# Designing a minibinder for a Caenorhabditis MSP domain

The target is an MSP domain-containing protein from Caenorhabditis.

Target sequence: MLITSIKDLLNSQINCSSPHHDLVVYPKWIVFYSDVNYKKPCFVKFFIQNRDRFPVVYTIKSKQKLFKIMDSSCGILQPGEKKTFKLYLLAADDWPLGVNDYVHKHLKLAIENLRIPYNIKPENKLESQTIAKNIWKRSITEWPMERMYTKISVMLEKCE

Starting binder: HAEIREKVLRDMFEEYSAELERLEKLLAEGKAANPPQVQRAIRRSRREKADVENGKAQIEIVN

Every structure and binding outcome here comes from computation, not experiment.

## The binder's strand and amino-terminal end

Trial 1. What does Glu60Gln do in the binder's strand?

Result: The score is essentially unchanged, so the starting binder remains the working design. Gln60 loses contact with target Val44 but still touches Pro27 and keeps the backbone hydrogen bonds to Trp29 and Val31. That strand pairing apparently needs no charge here.

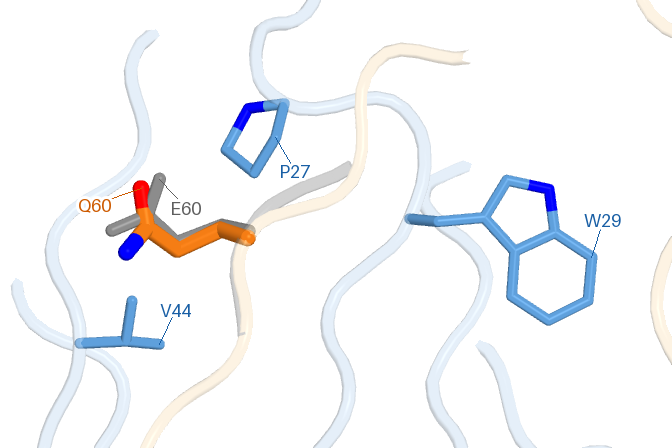
Glu60Gln near target Pro27, Trp29 and Val44, with the old side chain gray, the new one orange and target residues blue. The close-ups each come from a single predicted structure, whose polar contacts are dashed; the description keeps to bonds found in a majority of the models.

Trial 2. How does His1Asp, at the binder's tip, fare?

Result: The variant is a poorer predicted binder. His1 has no steady target contact to lose, yet the Asp1 variant cannot be placed reliably. The contacts do not explain this.

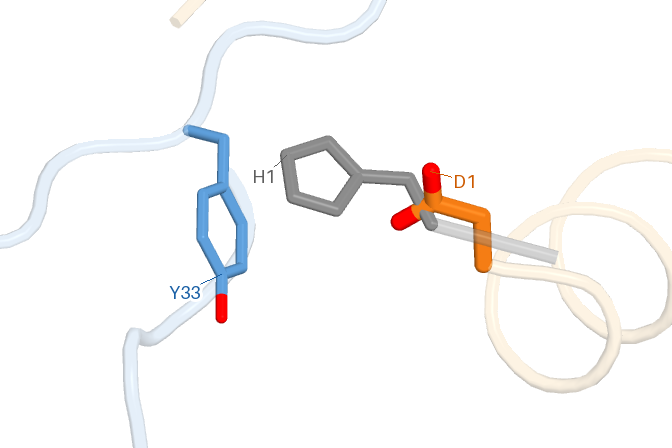
His1Asp beside target Tyr33.

## The two helices

Trial 3. What follows from Asp11Glu in the first helix?

Result: It is predicted to stabilize the complex and enters the working design. Asp11 only grazes target Met155, whereas Glu11, one carbon longer, rests against it. Binder Tyr16 also gains packing with target Trp29. The added reach seems to outweigh having a negative charge near target Glu157.

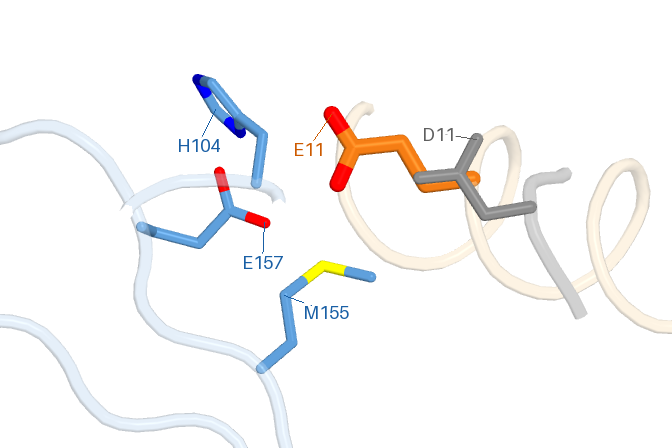
Asp11Glu with target His104, Met155 and Glu157.

Trial 4. What about Glu11Met/Glu48Gln, one substitution in each helix?

Result: The pair is far inferior by the score. Met11 keeps the contact with target Met155 and removes the like charge near Glu157. Gln48 still touches target Lys28 but, being neutral, forfeits their salt bridge. That loss is a plausible cause, though neither substitution is tested alone.

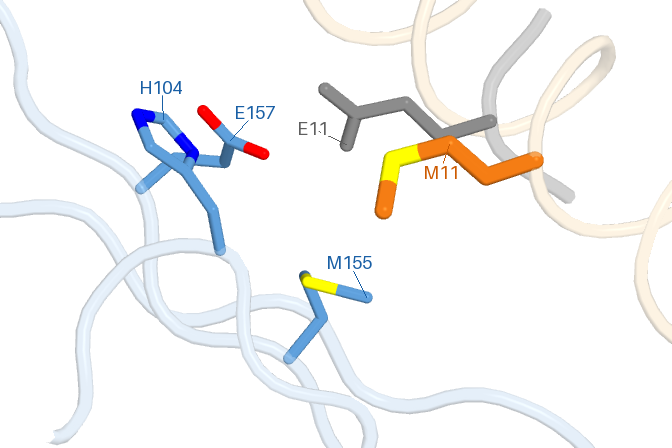
Glu11Met with target His104, Met155 and Glu157.

## The strand and its neighbors

Trial 5. How does the binder respond to Tyr16Trp/Gln58Ile, in the first helix and the strand?

Result: It becomes a much poorer predicted binder, with no dependable placement on the target. In the working design, Tyr16 touches and hydrogen-bonds to target Trp29, while Gln58 lies against Tyr26 and Lys28 and pairs its backbone with Lys28 and Trp29. Losing either Tyr16's hydroxyl or Gln58's polar amide could be responsible.

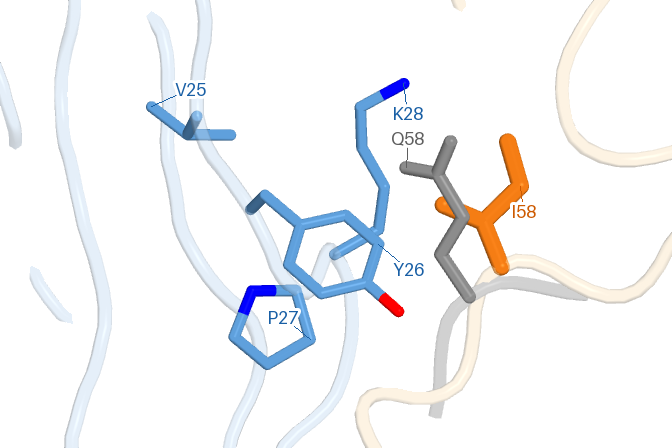
Gln58Ile, laid onto the earlier design's pose, with target Val25, Tyr26, Pro27 and Lys28.

Trial 6. What happens with Asn34Asp/Gln58Leu, in the loop between the helices and the strand?

Result: The pair is predicted to destabilize the complex greatly, and the binder's position is again uncertain. Asp34 puts a charge where Asn34 touched target Met145, and Leu58 replaces an amide with hydrocarbon. Both aliphatic replacements of Gln58 fare badly, which hints at a polar preference, but each has a companion substitution.

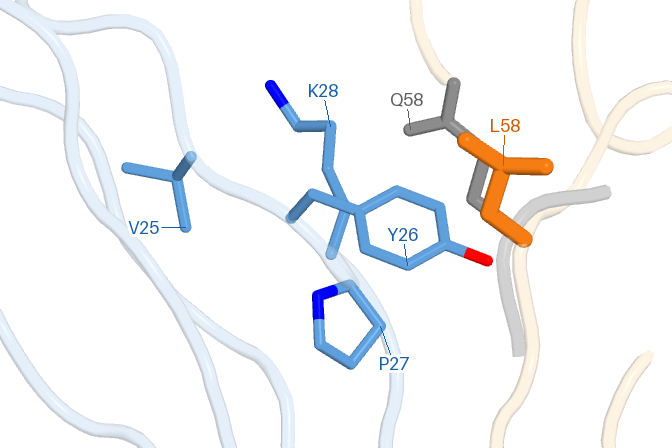
Gln58Leu with target Val25, Tyr26, Pro27 and Lys28.

Trial 7. What comes of Glu48Asp/Glu60Asp, which shortens acids in the second helix and the strand?

Result: By the score, this variant is far inferior. Asp48 retains the salt bridge to target Lys28, and Asp60 keeps its packing and backbone pairing. Binder Asn34 loses touch with target Met145, but the contacts hardly account for so large a drop. Aspartate generally suits helices and strands less well than glutamate, which may contribute.

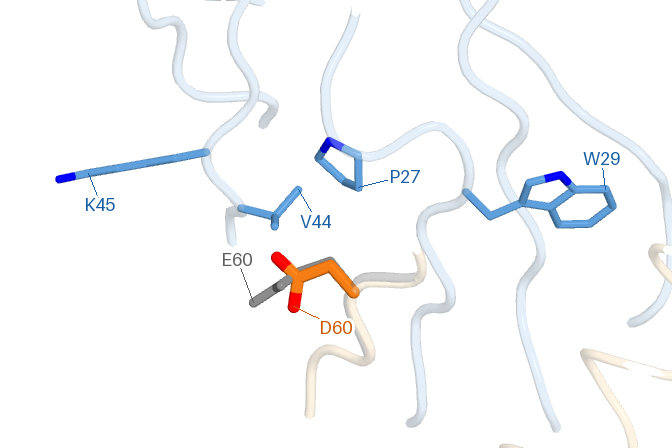
Glu60Asp with target Pro27, Trp29, Val44 and Lys45.

## The helices and the loop between them

Trial 8. What is the effect of Lys7Tyr in the first helix?

Result: It gives a poorer predicted binder. The ring lies against target Met155 and Glu157, but Lys7's salt bridge to Glu157 is gone. Binder Tyr16 and Arg44 also lose packing with target Trp29 and Thr150, respectively. In this background, the ring's new contacts apparently do not cover the losses.

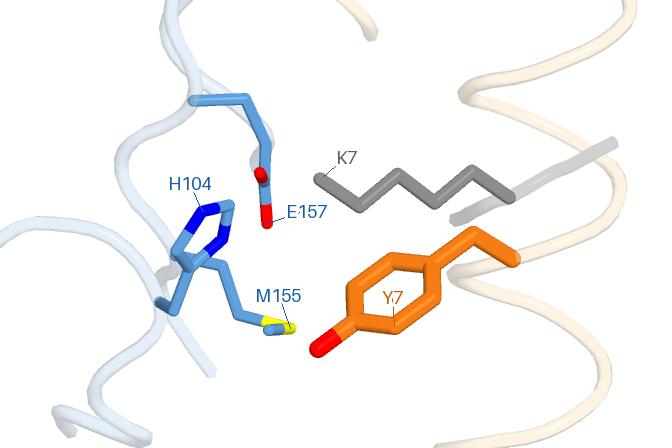
Lys7Tyr with target His104, Met155 and Glu157.

Trial 9. How does Asn34Trp play out in the loop?

Result: This single substitution is predicted to destabilize the complex severely. Asn34 sits against target Met145, whereas the Trp34 variant finds no reliable binding position. The large indole may not fit, or the loop may depend on asparagine for its shape.

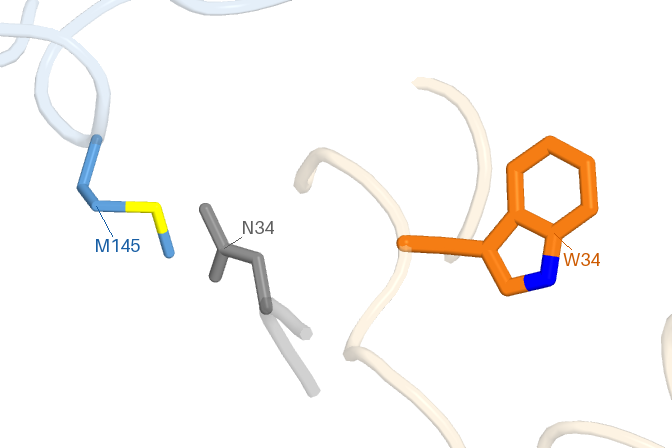
Asn34Trp, laid onto the earlier design's pose, beside target Met145.

Trial 10. What does Ile4Leu/Ala41Leu do, with a leucine in each helix?

Result: The variant is superior by the score and becomes the working design. Leu4 keeps Ile4's contact with target Tyr33 and also reaches Glu157. Leu41 meets target Tyr149, where Ala41 had no steady partner. Binder Glu19 gains a salt bridge to target Lys151, and binder Arg44 a hydrogen bond to target Thr150. Fuller packing probably helps, though the two leucines' shares are unknown.

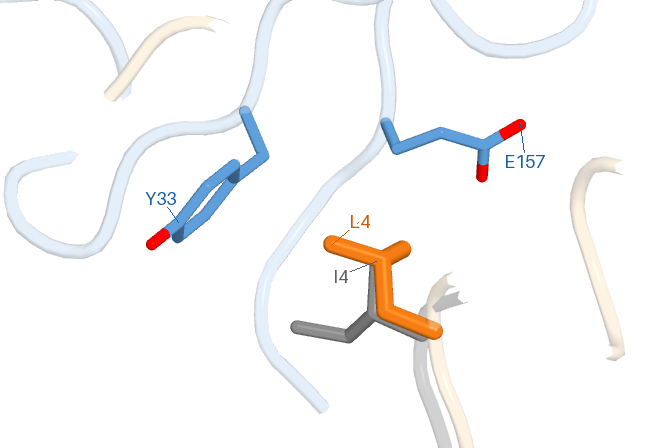
Ile4Leu with target Tyr33 and Glu157.

Trial 11. How does Ala2Pro/Lys7Tyr/Ala33Pro/Ser45Thr, spanning both helices and the loop, compare?

Result: It is a better predicted binder, and all four substitutions carry forward. Binder Pro33 rests on target Met145, which alanine only brushed. Tyr7 again trades the salt bridge for packing against Met155 and Glu157, and binder Glu11 gains a hydrogen bond to target His106. Pro2 and Thr45, like their predecessors, make no steady target contact. Since Lys7Tyr alone was unfavorable, either its companions or the changed background probably makes the difference.

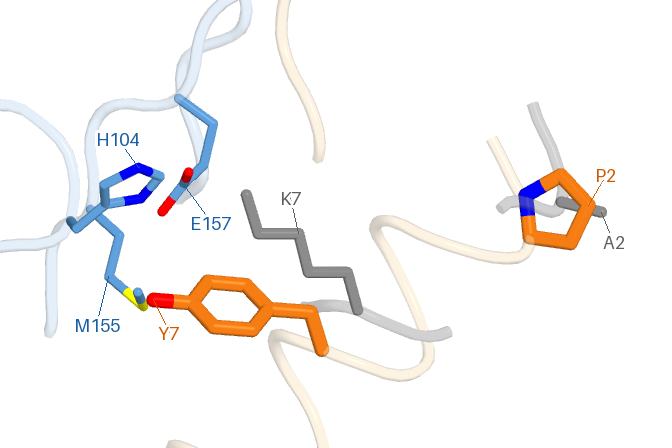
Lys7Tyr and Ala2Pro, with target His104, Met155 and Glu157.

## Around the target's Trp29 and Val31

Trial 12. What does Ile61Leu do in the strand?

Result: Predicted binding stays about level, and the working design keeps Ile61. Leu61 settles against target Val31 and Tyr33, where isoleucine only skimmed Val31. Binder Leu4 meanwhile loses Val31, so the gain and loss may cancel.

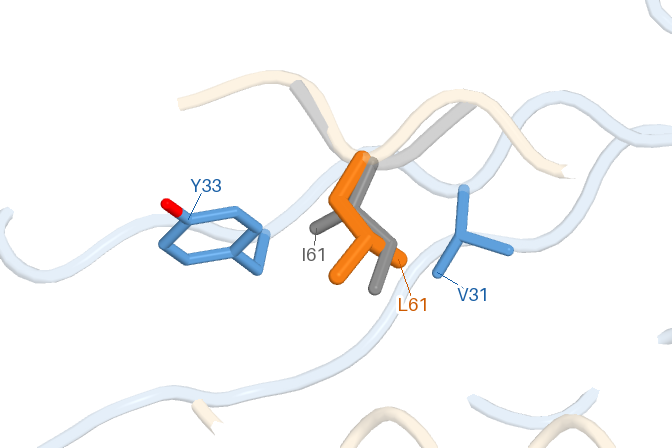
Ile61Leu with target Val31 and Tyr33.

Trial 13. What follows from Met12Ala/Glu15Arg in the first helix?

Result: The pair is predicted to stabilize the complex and is kept. Ala12 still touches target Trp29 despite its small size. Arg15 gives up Glu15's salt bridge to target Lys151, but keeps the hydrogen bond to His106 and lies against both Trp29 and His106. Arginine's flat, charged end suits aromatic rings, and alanine may leave it room, although neither substitution is isolated.

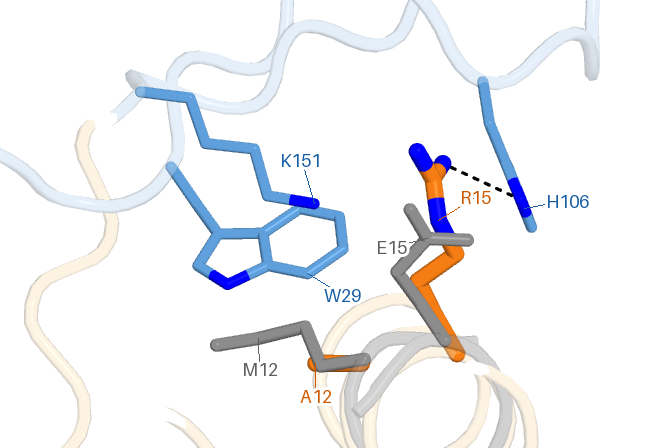
Glu15Arg and Met12Ala with target Trp29, His106 and Lys151.

Trial 14. What happens with Glu11Tyr, in the same helix?

Result: Tyr11 makes a better predicted binder and joins the working design. Where Glu11 touched only target Met155, the ring spans Trp29, His106 and Met155, and the residue hydrogen-bonds to the His106 backbone. Binder Arg15 loses its own hydrogen bond to His106, but Leu4, Tyr7 and Val8 gain packing with the target. An aromatic ring seems to fill this patch more completely than an acid.

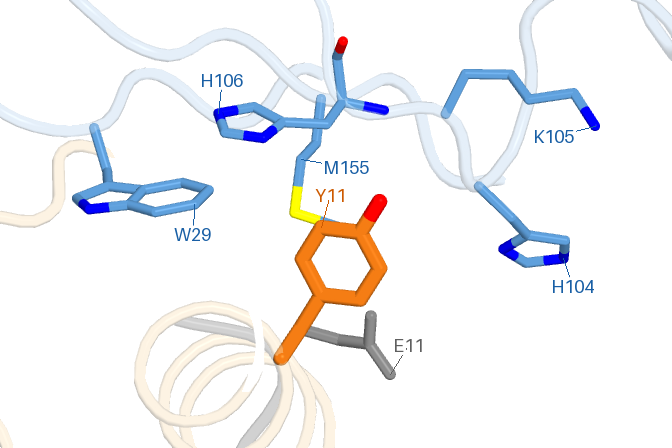
Glu11Tyr with target Trp29, His104, Lys105, His106 and Met155.

Trial 15. How does Val8Asn/Ala12Glu/Arg44Ile/Val62Arg fare, across both helices and the strand?

Result: The score marks it as far inferior, and its placement is unreliable. Three substitutions put polar or charged groups at hydrophobic contacts: Val8 against target Val31 and Met155, Ala12 against Trp29, and Val62 against Phe32 and Val44. The fourth removes binder Arg44, which forms a salt bridge with target Asp22 and hydrogen bonds with Thr150 and the Tyr149 backbone. Any of these could be costly.

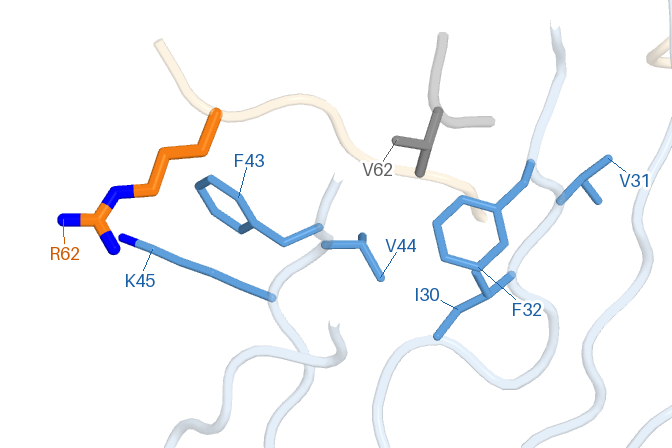
Val62Arg, laid onto the earlier design's pose, with target Val31, Phe32, Phe43 and Val44.

Trial 16. What about Tyr7Arg/Tyr11Phe in the first helix?

Result: The score shows little change, and the working design stands. Arg7 exchanges ring packing for a salt bridge to target Glu157. Phe11 lacks the hydrogen bond to His106 but keeps tyrosine's packing partners and adds His104 and Lys105. The ring may matter more than its hydroxyl, unless Arg7 masks a loss.

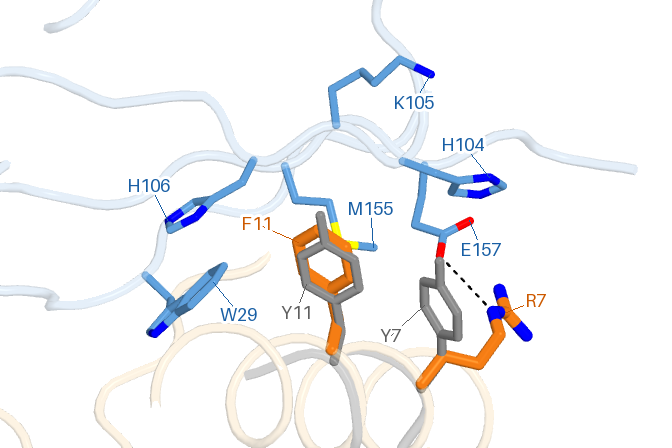
Tyr11Phe and Tyr7Arg with target Trp29, His104, Lys105, His106, Met155 and Glu157.

## What this target wants from a binder

The best design comes from trial 14. It is a far better predicted binder than the start, with a confidently modelled interface.

Final binder: HPELREYVLRYAFERYSAELERLEKLLAEGKAPNPPQVQRLIRRTRREKADVENGKAQIEIVN

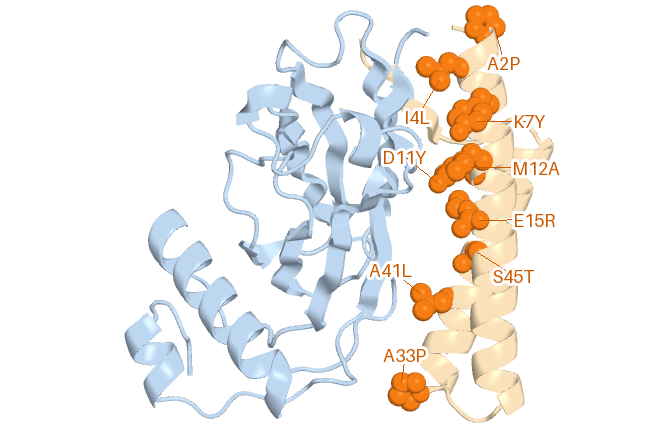
The whole final complex, with the target pale blue, the binder pale orange and side chains that differ from the start as orange spheres.

The predictions favor a binder strand whose residues 58, 60 and 62 pair through their backbones with target Lys28, Trp29, Val31 and Tyr33. Keep Gln58 and hydrophobic Val62, while position 60 accepts glutamate or glutamine.

In the first helix, they favor an aromatic ring at 11, the best-supported single gain, against target Trp29, His106 and Met155. Nonpolar Leu4 and Val8 cover target Val31, while small Ala12, Arg15 and Tyr16 gather around Trp29. Position 7 depends on context, offering either a positive charge for target Glu157 or a ring to lie against it.

Elsewhere, they favor keeping Asn34 beside target Met145, Arg44 for Asp22 and Thr150, and Glu48 for Lys28. Pro33 and Leu41 arrive in favorable combinations, but their individual worth is unknown.

The predictions argue directly against Asp1 and Trp34. With less certainty, because these changes came in groups, they also discourage aliphatic residues at 58, shortening both acids at 48 and 60, removing the charge at 44 or 48, and polar groups at 8, 12 and 62.